Shaping a nanobody against an Alba-like protein

The target is an Alba-like domain-containing DNA/RNA-binding protein from Ogataea, possibly a single domain of it. The site is a mostly helical surface where hydrophobic side chains lie among charged ones.

Target sequence: MDEAVLKHLQRVPNLEQVVVRKNDGIKEKLDVLLSKCEQTPANIVLMAENEGIQKLLTIVEIMKRKHPTHQQFNKLTYREKSREASGPQDELRLQKPIKMPILYIYLHIGTDDSKTIDMDELKSQLADADWSCQSSSN

Starting nanobody, 118 residues: QVQLVESGGGLVQAGGSLRLSCAASRSISLFYFMGWYRQAPGKQRELVADINHKGRTKYADSVKGRFTIARDNAKNTAYLQMNSLKPEDTAVYYCNALELDPGVEELWGQGTQVTVSS

Predicted complex (target, then binder):
Amino acid sequence: MDEAVLKHLQRVPNLEQVVVRKNDGIKEKLDVLLSKCEQTPANIVLMAENEGIQKLLTIVEIMKRKHPTHQQFNKLTYREKSREASGPQDELRLQKPIKMPILYIYLHIGTDDSKTIDMDELKSQLADADWSCQSSSN
Amino acid sequence: QVQLVESGGGLVQAGGSLRLSCAASRSISLFYFMGWYRQAPGKQRELVADINHKGRTKYADSVKGRFTIARDNAKNTAYLQMNSLKPEDTAVYYCNALELDPGVEELWGQGTQVTVSS
Repeated sequence: MDEAVLKHLQRVPNLEQVVVRKNDGIKEKLDVLLSKCEQTPANIVLMAENEGIQKLLTIVEIMKRKHPTHQQFNKLTYREKSREASGPQDELRLQKPIKMPILYIYLHIGTDDSKTIDMDELKSQLADADWSCQSSSN
Repeated sequence: QVQLVESGGGLVQAGGSLRLSCAASRSISLFYFMGWYRQAPGKQRELVADINHKGRTKYADSVKGRFTIARDNAKNTAYLQMNSLKPEDTAVYYCNALELDPGVEELWGQGTQVTVSS
């Protein structure tokens, strides 16, 4: 994961980091992730690139169904990848880098009875760093 | 098409017991989760209990210690044993399962009424 992005969460205690890859088994990922949520509050940051993003979204939706007390924060970033020229017919003056999307999702799961995190302050700090808070609307 | 059929609901006095069954039309070993939700009039549906494919259980705090979920793969059935029932447990109970293959699909039964009189 990008260390600059992780710095936004450096004050979060016991932060678990999980990468979701295109070829990961959903069942195996859910087993690991849901076991991490047995001790609440649980703090998990998930990351996926490009084709792995759909799998990440699926996994997060299942986790939220099993943990109705949660807060979700999203950050979409990009990594640039150079476009390869494919012969003399390419328009070199109009070539643009290919942007590969990278999605970060921070989940705070459960109730923090000991108040180890000031969630209002954290929410404000994340908004300043261009994270979006996803509301739990009905 | 997979079907979930609940049975075992009914009217019971406070302090009594009921056992709910959820029979599936195919092997329950294929489900990632199987369990029960309940919905009382005017309230949102809430998780009561579930059991995952490895036998790990989870319970709502309001039923912990009184309710027990189990699965019987040989009978393709999950059970919810409900003891020490309270009027607050009155709701429609829905069997639920999550299937991951060939794609993610959430399955629901038709619901069974549980009524606990004081």

Numbering runs sequentially along each chain, without an antibody scheme. All structures here are predictions, and each verdict on binding is computed from them, not measured. Every mutant is made from the incumbent, the best design so far, and compared with it.

What happens with asparagine in place of the binder's Tyr32? This CDR1 tyrosine lies against the target's Lys27, Leu30 and Leu34 and hydrogen-bonds to Asp31, including its backbone. The mutant is a poorer predicted binder, with no reliable placement on the target. Asparagine can hydrogen-bond, but probably lacks the ring's reach and packing surface.

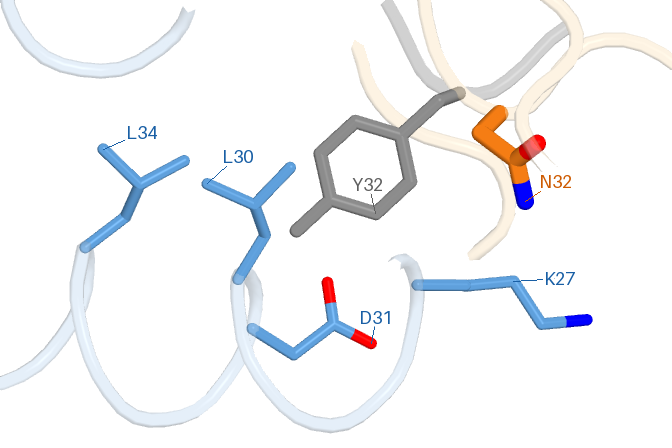
Asparagine in place of Tyr32 near the target's Lys27, Leu30, Asp31 and Leu34, with the old side chain gray, the new orange and target residues blue. Dashes in these pictures mark polar contacts in a single prediction; the text follows the consensus of the predictions, so the two can differ.

How about isoleucine in place of Tyr32, aspartate in place of Phe33 and glutamine in place of Leu100? Besides Tyr32's contacts, Phe33 meets the target's Leu34 and Lys66, and Leu100 in CDR3 meets its Ile26 and Lys27. This too is a poorer predicted binder, and its pose is uncertain. Lost nonpolar packing is plausible, though no single mutation can be blamed.

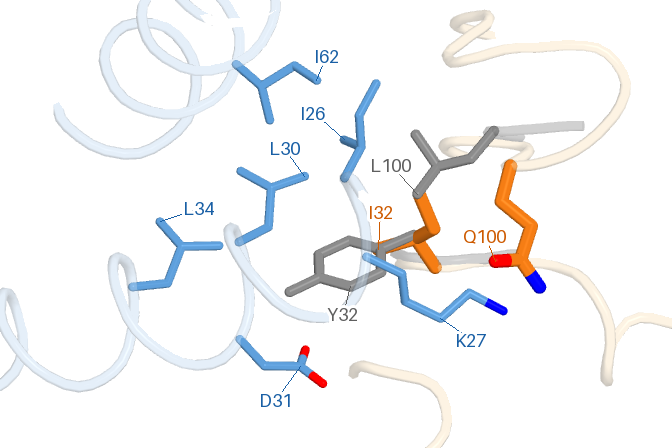
Isoleucine at 32 and glutamine at 100, overlaid on the incumbent's pose, near the target's Ile26, Lys27, Asp31 and Leu34.

What does tryptophan in place of Phe33 do alone, where the ring rests on the target's Leu34 and Lys66? It makes a better predicted binder and becomes the incumbent. Trp33 keeps Lys66 and trades Leu34 for the target's Ile62, which the binder's Val104 now touches too. Meanwhile the binder loses Lys58's hydrogen bond to the Lys66 backbone, Leu100's contact with Ile26 and Glu106's salt bridge to the target's Arg65. Better coverage of Ile62 may outweigh those losses in this setting.

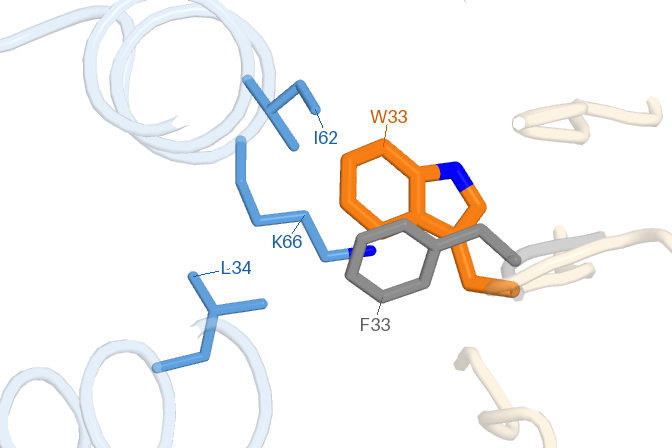
Tryptophan in place of Phe33, with the target's Leu34, Ile62 and Lys66.

Suppose the binder takes isoleucine in place of Leu30, phenylalanine in place of Trp33 and tyrosine in place of Arg56? Its Leu30 has no steady partner, Trp33 covers the target's Ile62 and Lys66, and Arg56 in CDR2 pairs with the target's Glu38. The result is a far poorer predicted binder that finds no dependable pose. The missing charge pair may matter, but the three effects cannot be separated.

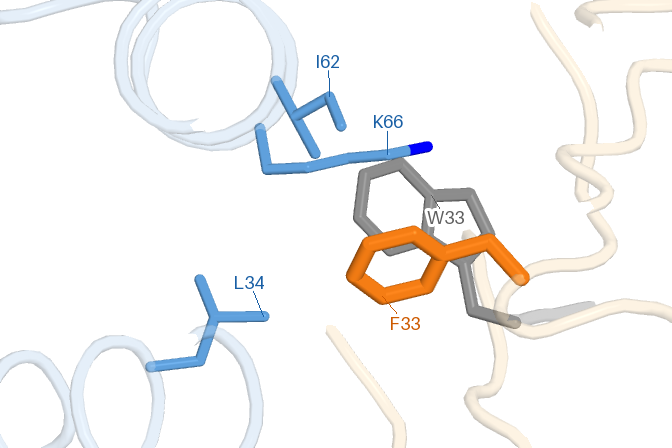
Phenylalanine in place of Trp33, beside the target's Leu34, Ile62 and Lys66.

What of arginine in place of Tyr32, phenylalanine in place of Arg56 and glutamate in place of Leu98? The old residues engage the target from Lys27 to Leu34, at Glu38 and at Ile62, respectively. Out comes a far poorer predicted binder, with no trustworthy complex. Putting charges where side chains pack against hydrophobic residues is probably costly.

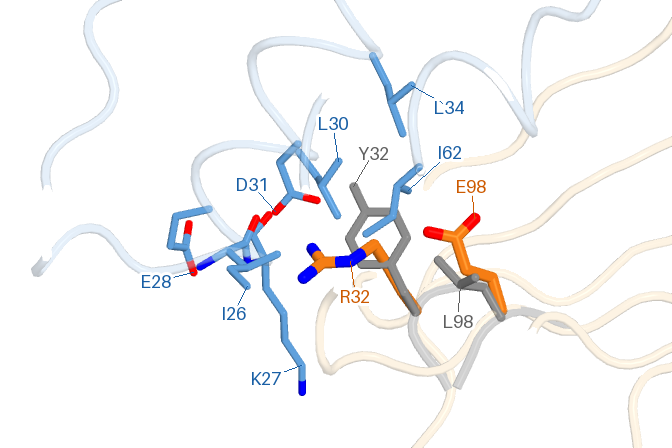
Arginine at 32 and glutamate at 98, overlaid on the incumbent's pose, near the target's Leu30, Asp31, Leu34 and Ile62.

How does tryptophan in place of Lys54 fare, at a CDR2 position that forms a salt bridge with the target's Asp31? The mutant is a poorer predicted binder and cannot be placed with confidence. With these neighbors, the ring apparently fails to repay the lost charge pair.

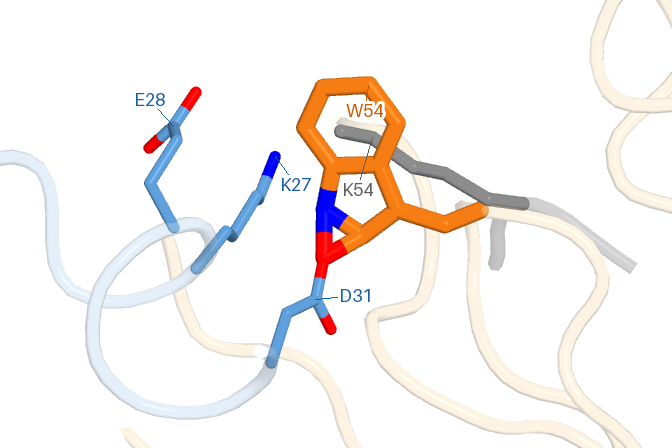
Tryptophan in place of Lys54, near the target's Lys27, Glu28 and Asp31.

And glycine in place of both Asp50 and Leu98, with isoleucine in place of Glu105? Asp50 pairs with the target's Lys66, Leu98 sits on its Ile62, and Glu105 grazes its Arg65. We get a far poorer predicted binder without a settled pose. Glycine can supply neither charge nor side-chain packing, and may also loosen the loops.

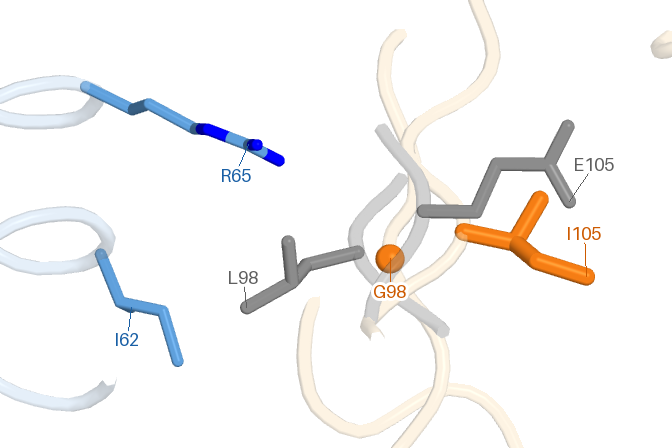
Glycine at 98 and isoleucine at 105, overlaid on the incumbent's pose, with the target's Ile62 and Arg65.

What follows from glutamate in place of Asp50, tyrosine in place of Leu100 and valine in place of Glu106? The originals respectively pair with the target's Lys66, lean on its Lys27 and brush its Arg65. This is a far poorer predicted binder, with no credible docking. Keeping the charge at 50 is not enough here, perhaps because longer or bulkier side chains disturb the fit.

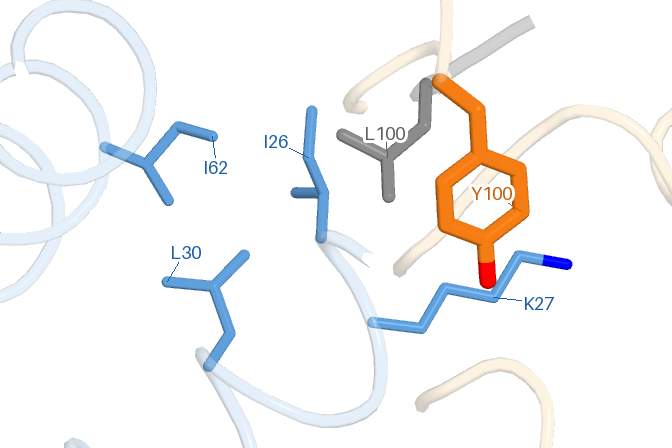
Tyrosine in place of Leu100, near the target's Ile26, Lys27, Leu30 and Ile62.

Now, what about phenylalanine in place of both Tyr32 and Trp33, with tyrosine in place of Arg56? Tyr32 hydrogen-bonds to the target's Asp31 amid its packing contacts, Trp33 meets Ile62 and Lys66, and Arg56 pairs with Glu38. Together they give a far poorer predicted binder whose position is unresolved. Losing both a hydroxyl and a salt bridge could contribute.

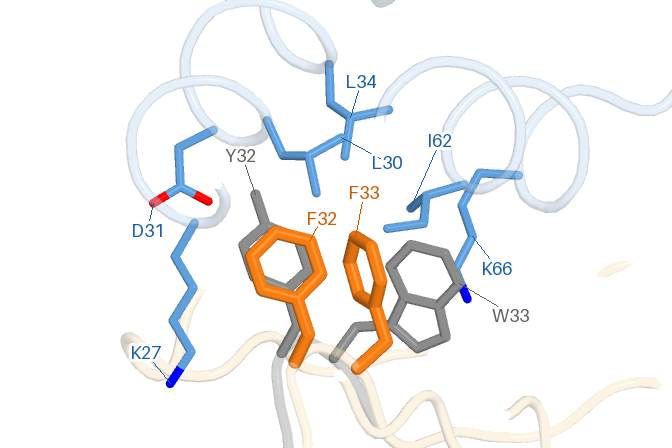
Phenylalanines at 32 and 33, with the target's Lys27, Asp31, Leu34, Ile62 and Lys66.

What if phenylalanine in place of Tyr32 comes with aspartate in place of Glu99 and proline in place of Val104? Tyr32 holds the target's Asp31, Glu99 has no steady contact, and Val104 touches the target's Ile62. Again the mutant is a far poorer predicted binder lacking a reliable pose. The absent hydroxyl is one suspect, and proline's constraint on CDR3 is another.

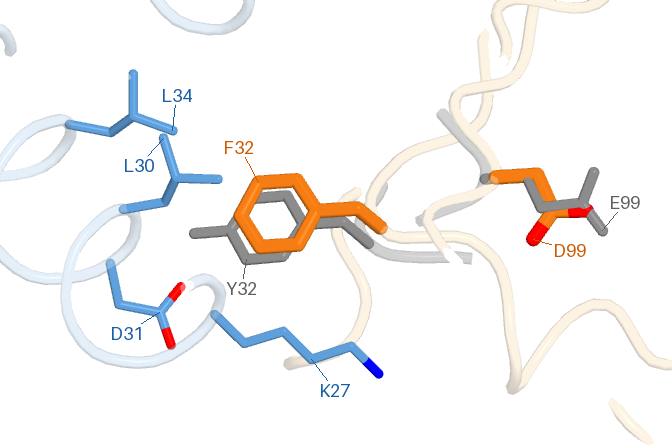
Phenylalanine at 32 and aspartate at 99, with the target's Lys27, Leu30, Asp31 and Leu34.

Where does isoleucine in place of Lys58 lead, when this CDR2 lysine only skims the target's His67? It leads to a far poorer predicted binder, with no convincing placement. So faint a contact does not explain so large a loss.

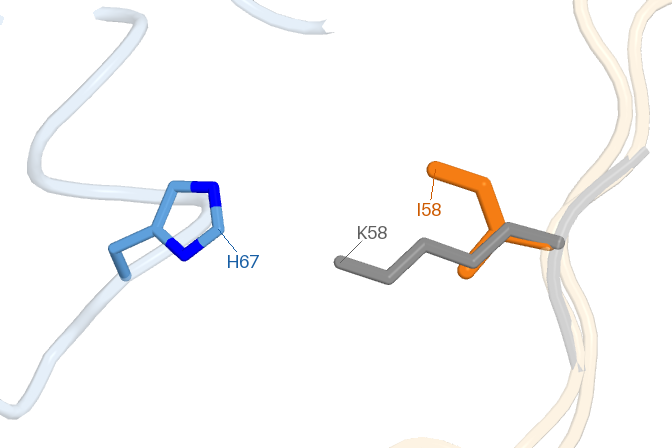
Isoleucine in place of Lys58, overlaid on the incumbent's pose, beside the target's His67.

How do asparagine in place of Ser29, glutamine in place of Trp33 and phenylalanine in place of Leu100 combine? Ser29 grazes the target's Lys27, Leu100 packs against it, and Trp33 spans the target's Ile62 and Lys66. They yield a far poorer predicted binder of uncertain pose. Giving up the aromatic surface at 33 is a plausible cause, though it is not tested alone.

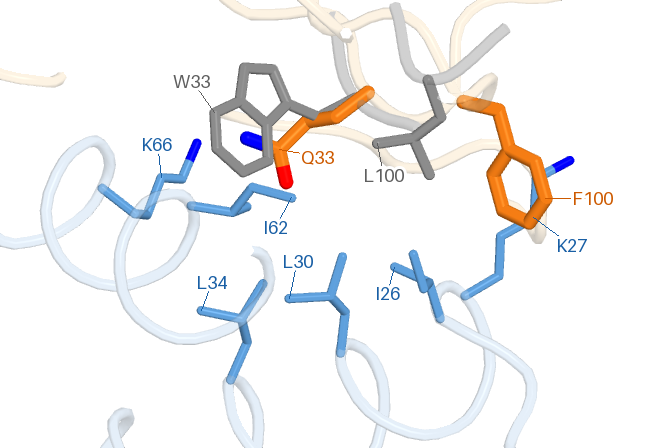
Phenylalanine at 100 and glutamine at 33, overlaid on the incumbent's pose, near the target's Ile26, Lys27, Ile62 and Lys66.

What about just serine in place of Leu100, the residue leaning on the target's Lys27? That one mutation makes a far poorer predicted binder, and no firm pose emerges. Lysine has a long hydrocarbon stem, which leucine can cover and small, polar serine probably cannot.

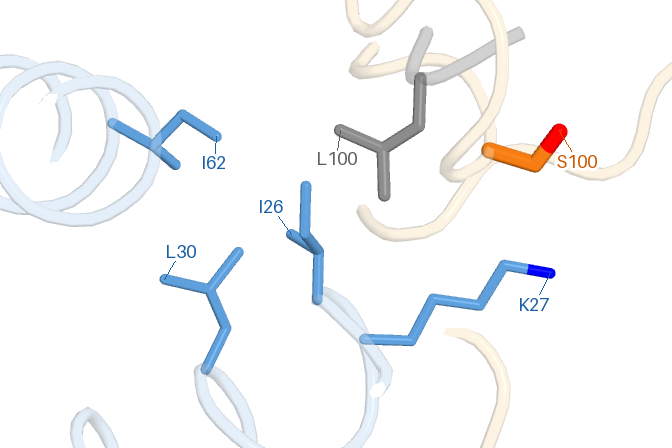
Serine in place of Leu100, near the target's Ile26, Lys27, Leu30 and Ile62.

What comes of tryptophan in place of Lys54, tyrosine in place of Arg56 and isoleucine in place of Lys58? The first two originals form salt bridges with the target's Asp31 and Glu38, and the third skims its His67. The mutant is a better predicted binder and takes over as incumbent. Trp54 hydrogen-bonds to the target's Asp31 and lies across Leu34, Ser35 and Glu38. Tyr56 rests on its Leu34, Cys37 and Glu38 and hydrogen-bonds to His67, which Ile58 also touches.

Elsewhere, the binder's Trp33 and Val104 leave the target's Ile62, Trp33 gains Leu34, and the framework residues Tyr37 and Leu47 reach Arg65 and Lys66, respectively. Trp54 and Ile58 each hurt alone, and Tyr56 has appeared only in poorer mutants, so the gain seems cooperative. Adjacent rings may form a continuous packing surface that replaces the charge pairs while still offering hydrogen bonds.

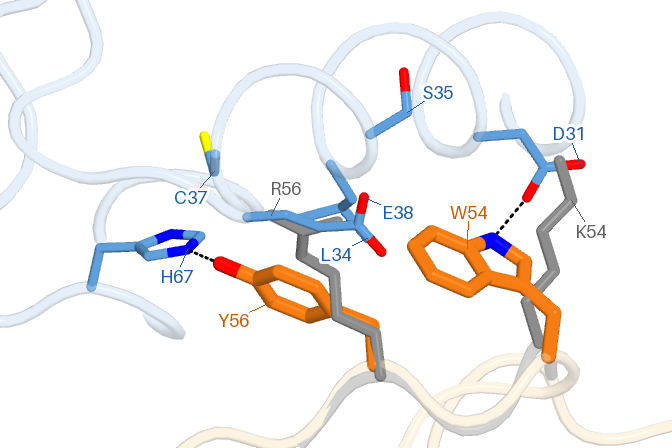
Tyrosine at 56 and tryptophan at 54, with the two designs overlaid, near the target's Asp31, Leu34, Ser35, Cys37, Glu38 and His67.

What does arginine in place of Glu99 do, at a CDR3 position with no steady target contact? The mutant is about as good a predicted binder, so the incumbent stays. Arg99 finds no lasting partner either, which probably explains the tolerance, and the binder's Asp101 comes near the like-charged Glu28 of the target.

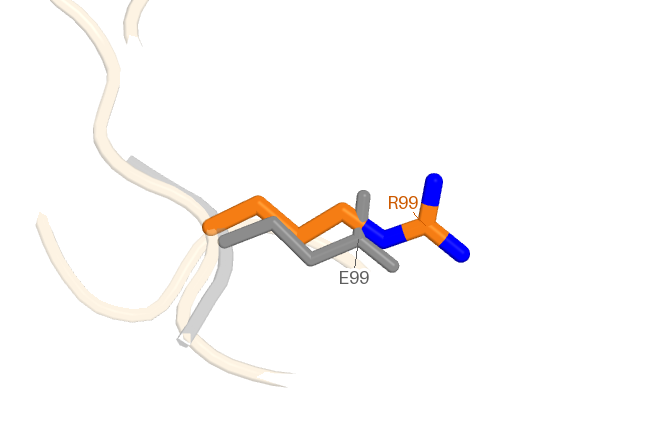
Arginine in place of Glu99, with no target residue close enough to draw.

And tryptophan in place of Asn96, which lightly touches the target's Arg65 and Lys66? This is a poorer predicted binder. The nanobody sits differently, with Trp96 only grazing the target's Gln54, so the bulky ring may not fit the previous arrangement.

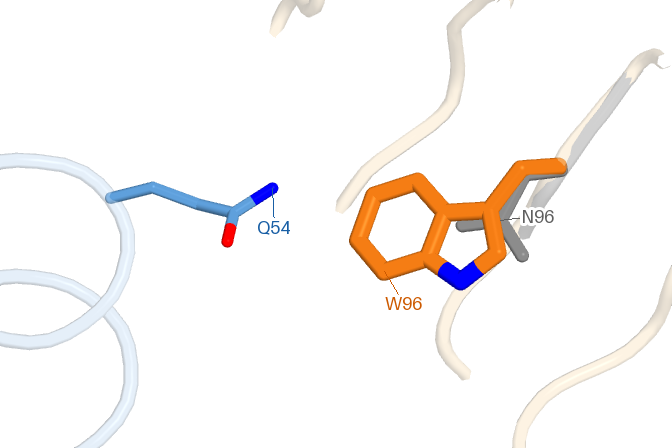
Tryptophan in place of Asn96, with the two designs overlaid, near the target's Gln54.

What happens with isoleucine in place of the binder's Leu30, phenylalanine in place of Trp33 and arginine in place of Glu99? Only Trp33 has steady contacts, with the target's Leu34 and Lys66. The mutant is a far better predicted binder and becomes the incumbent. Phe33 keeps both partners, while Ile30 and Arg99 have no steady ones. The binder's His53 stops packing against the target's Lys27, and Ile58 leaves His67. These contacts do not explain the gain. Arg99 alone changed little, and the smaller ring may suit the rebuilt CDR2, but no one mutation can take the credit.

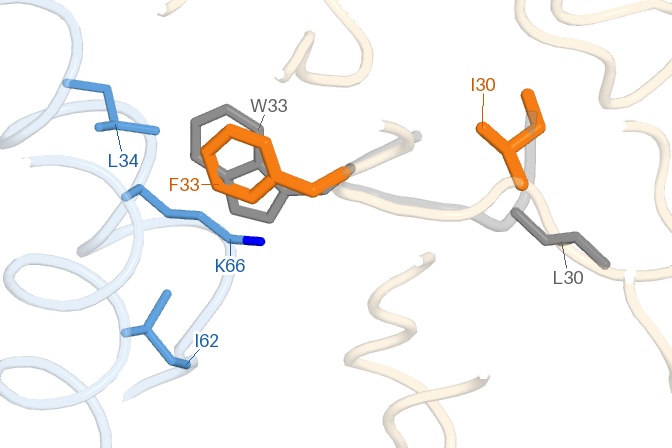
Phenylalanine at 33 and isoleucine at 30, with the target's Leu34, Ile62 and Lys66.

This design is the best overall, a far better predicted binder than the start, with a confidently modelled interface. It carries Ile30, Trp54, Tyr56, Ile58 and Arg99, and position 33 is back to phenylalanine.

Final sequence: QVQLVESGGGLVQAGGSLRLSCAASRSISIFYFMGWYRQAPGKQRELVADINHWGYTIYADSVKGRFTIARDNAKNTAYLQMNSLKPEDTAVYYCNALRLDPGVEELWGQGTQVTVSS

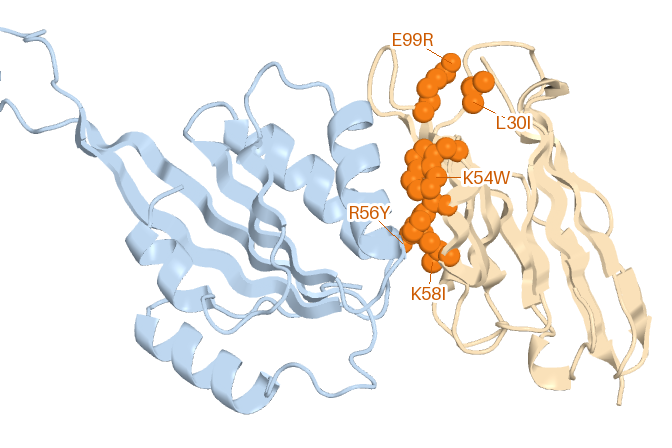
The whole final complex, with the target pale blue, the binder pale orange and side chains that differ from the start as orange spheres.

So what does this target want? The predictions favor aromatic rings around its Leu34, supplied by the binder's Tyr32, Phe33, Trp54 and Tyr56, with hydrogen bonds from Tyr32, His53 and Trp54 to the target's Asp31 and from Tyr56 to its His67. They favor leucine at binder position 98, against the target's Ile62, and at 100, against its Ile26, Lys27 and Leu30. The target's Lys66 is met by the binder's acidic Asp50, with Phe33, Leu47 and Ile58 packed around it, and its Arg65 by Glu106 and Tyr37.

The predictions argue against replacing Tyr32, putting a small polar residue at 100 or a bulky ring at 96, and, less directly, against losing the ring at 33 or the side chains at 50 and 98. At 54, 56 and 58 they favor tryptophan, tyrosine and isoleucine as a set, so avoid introducing them piecemeal.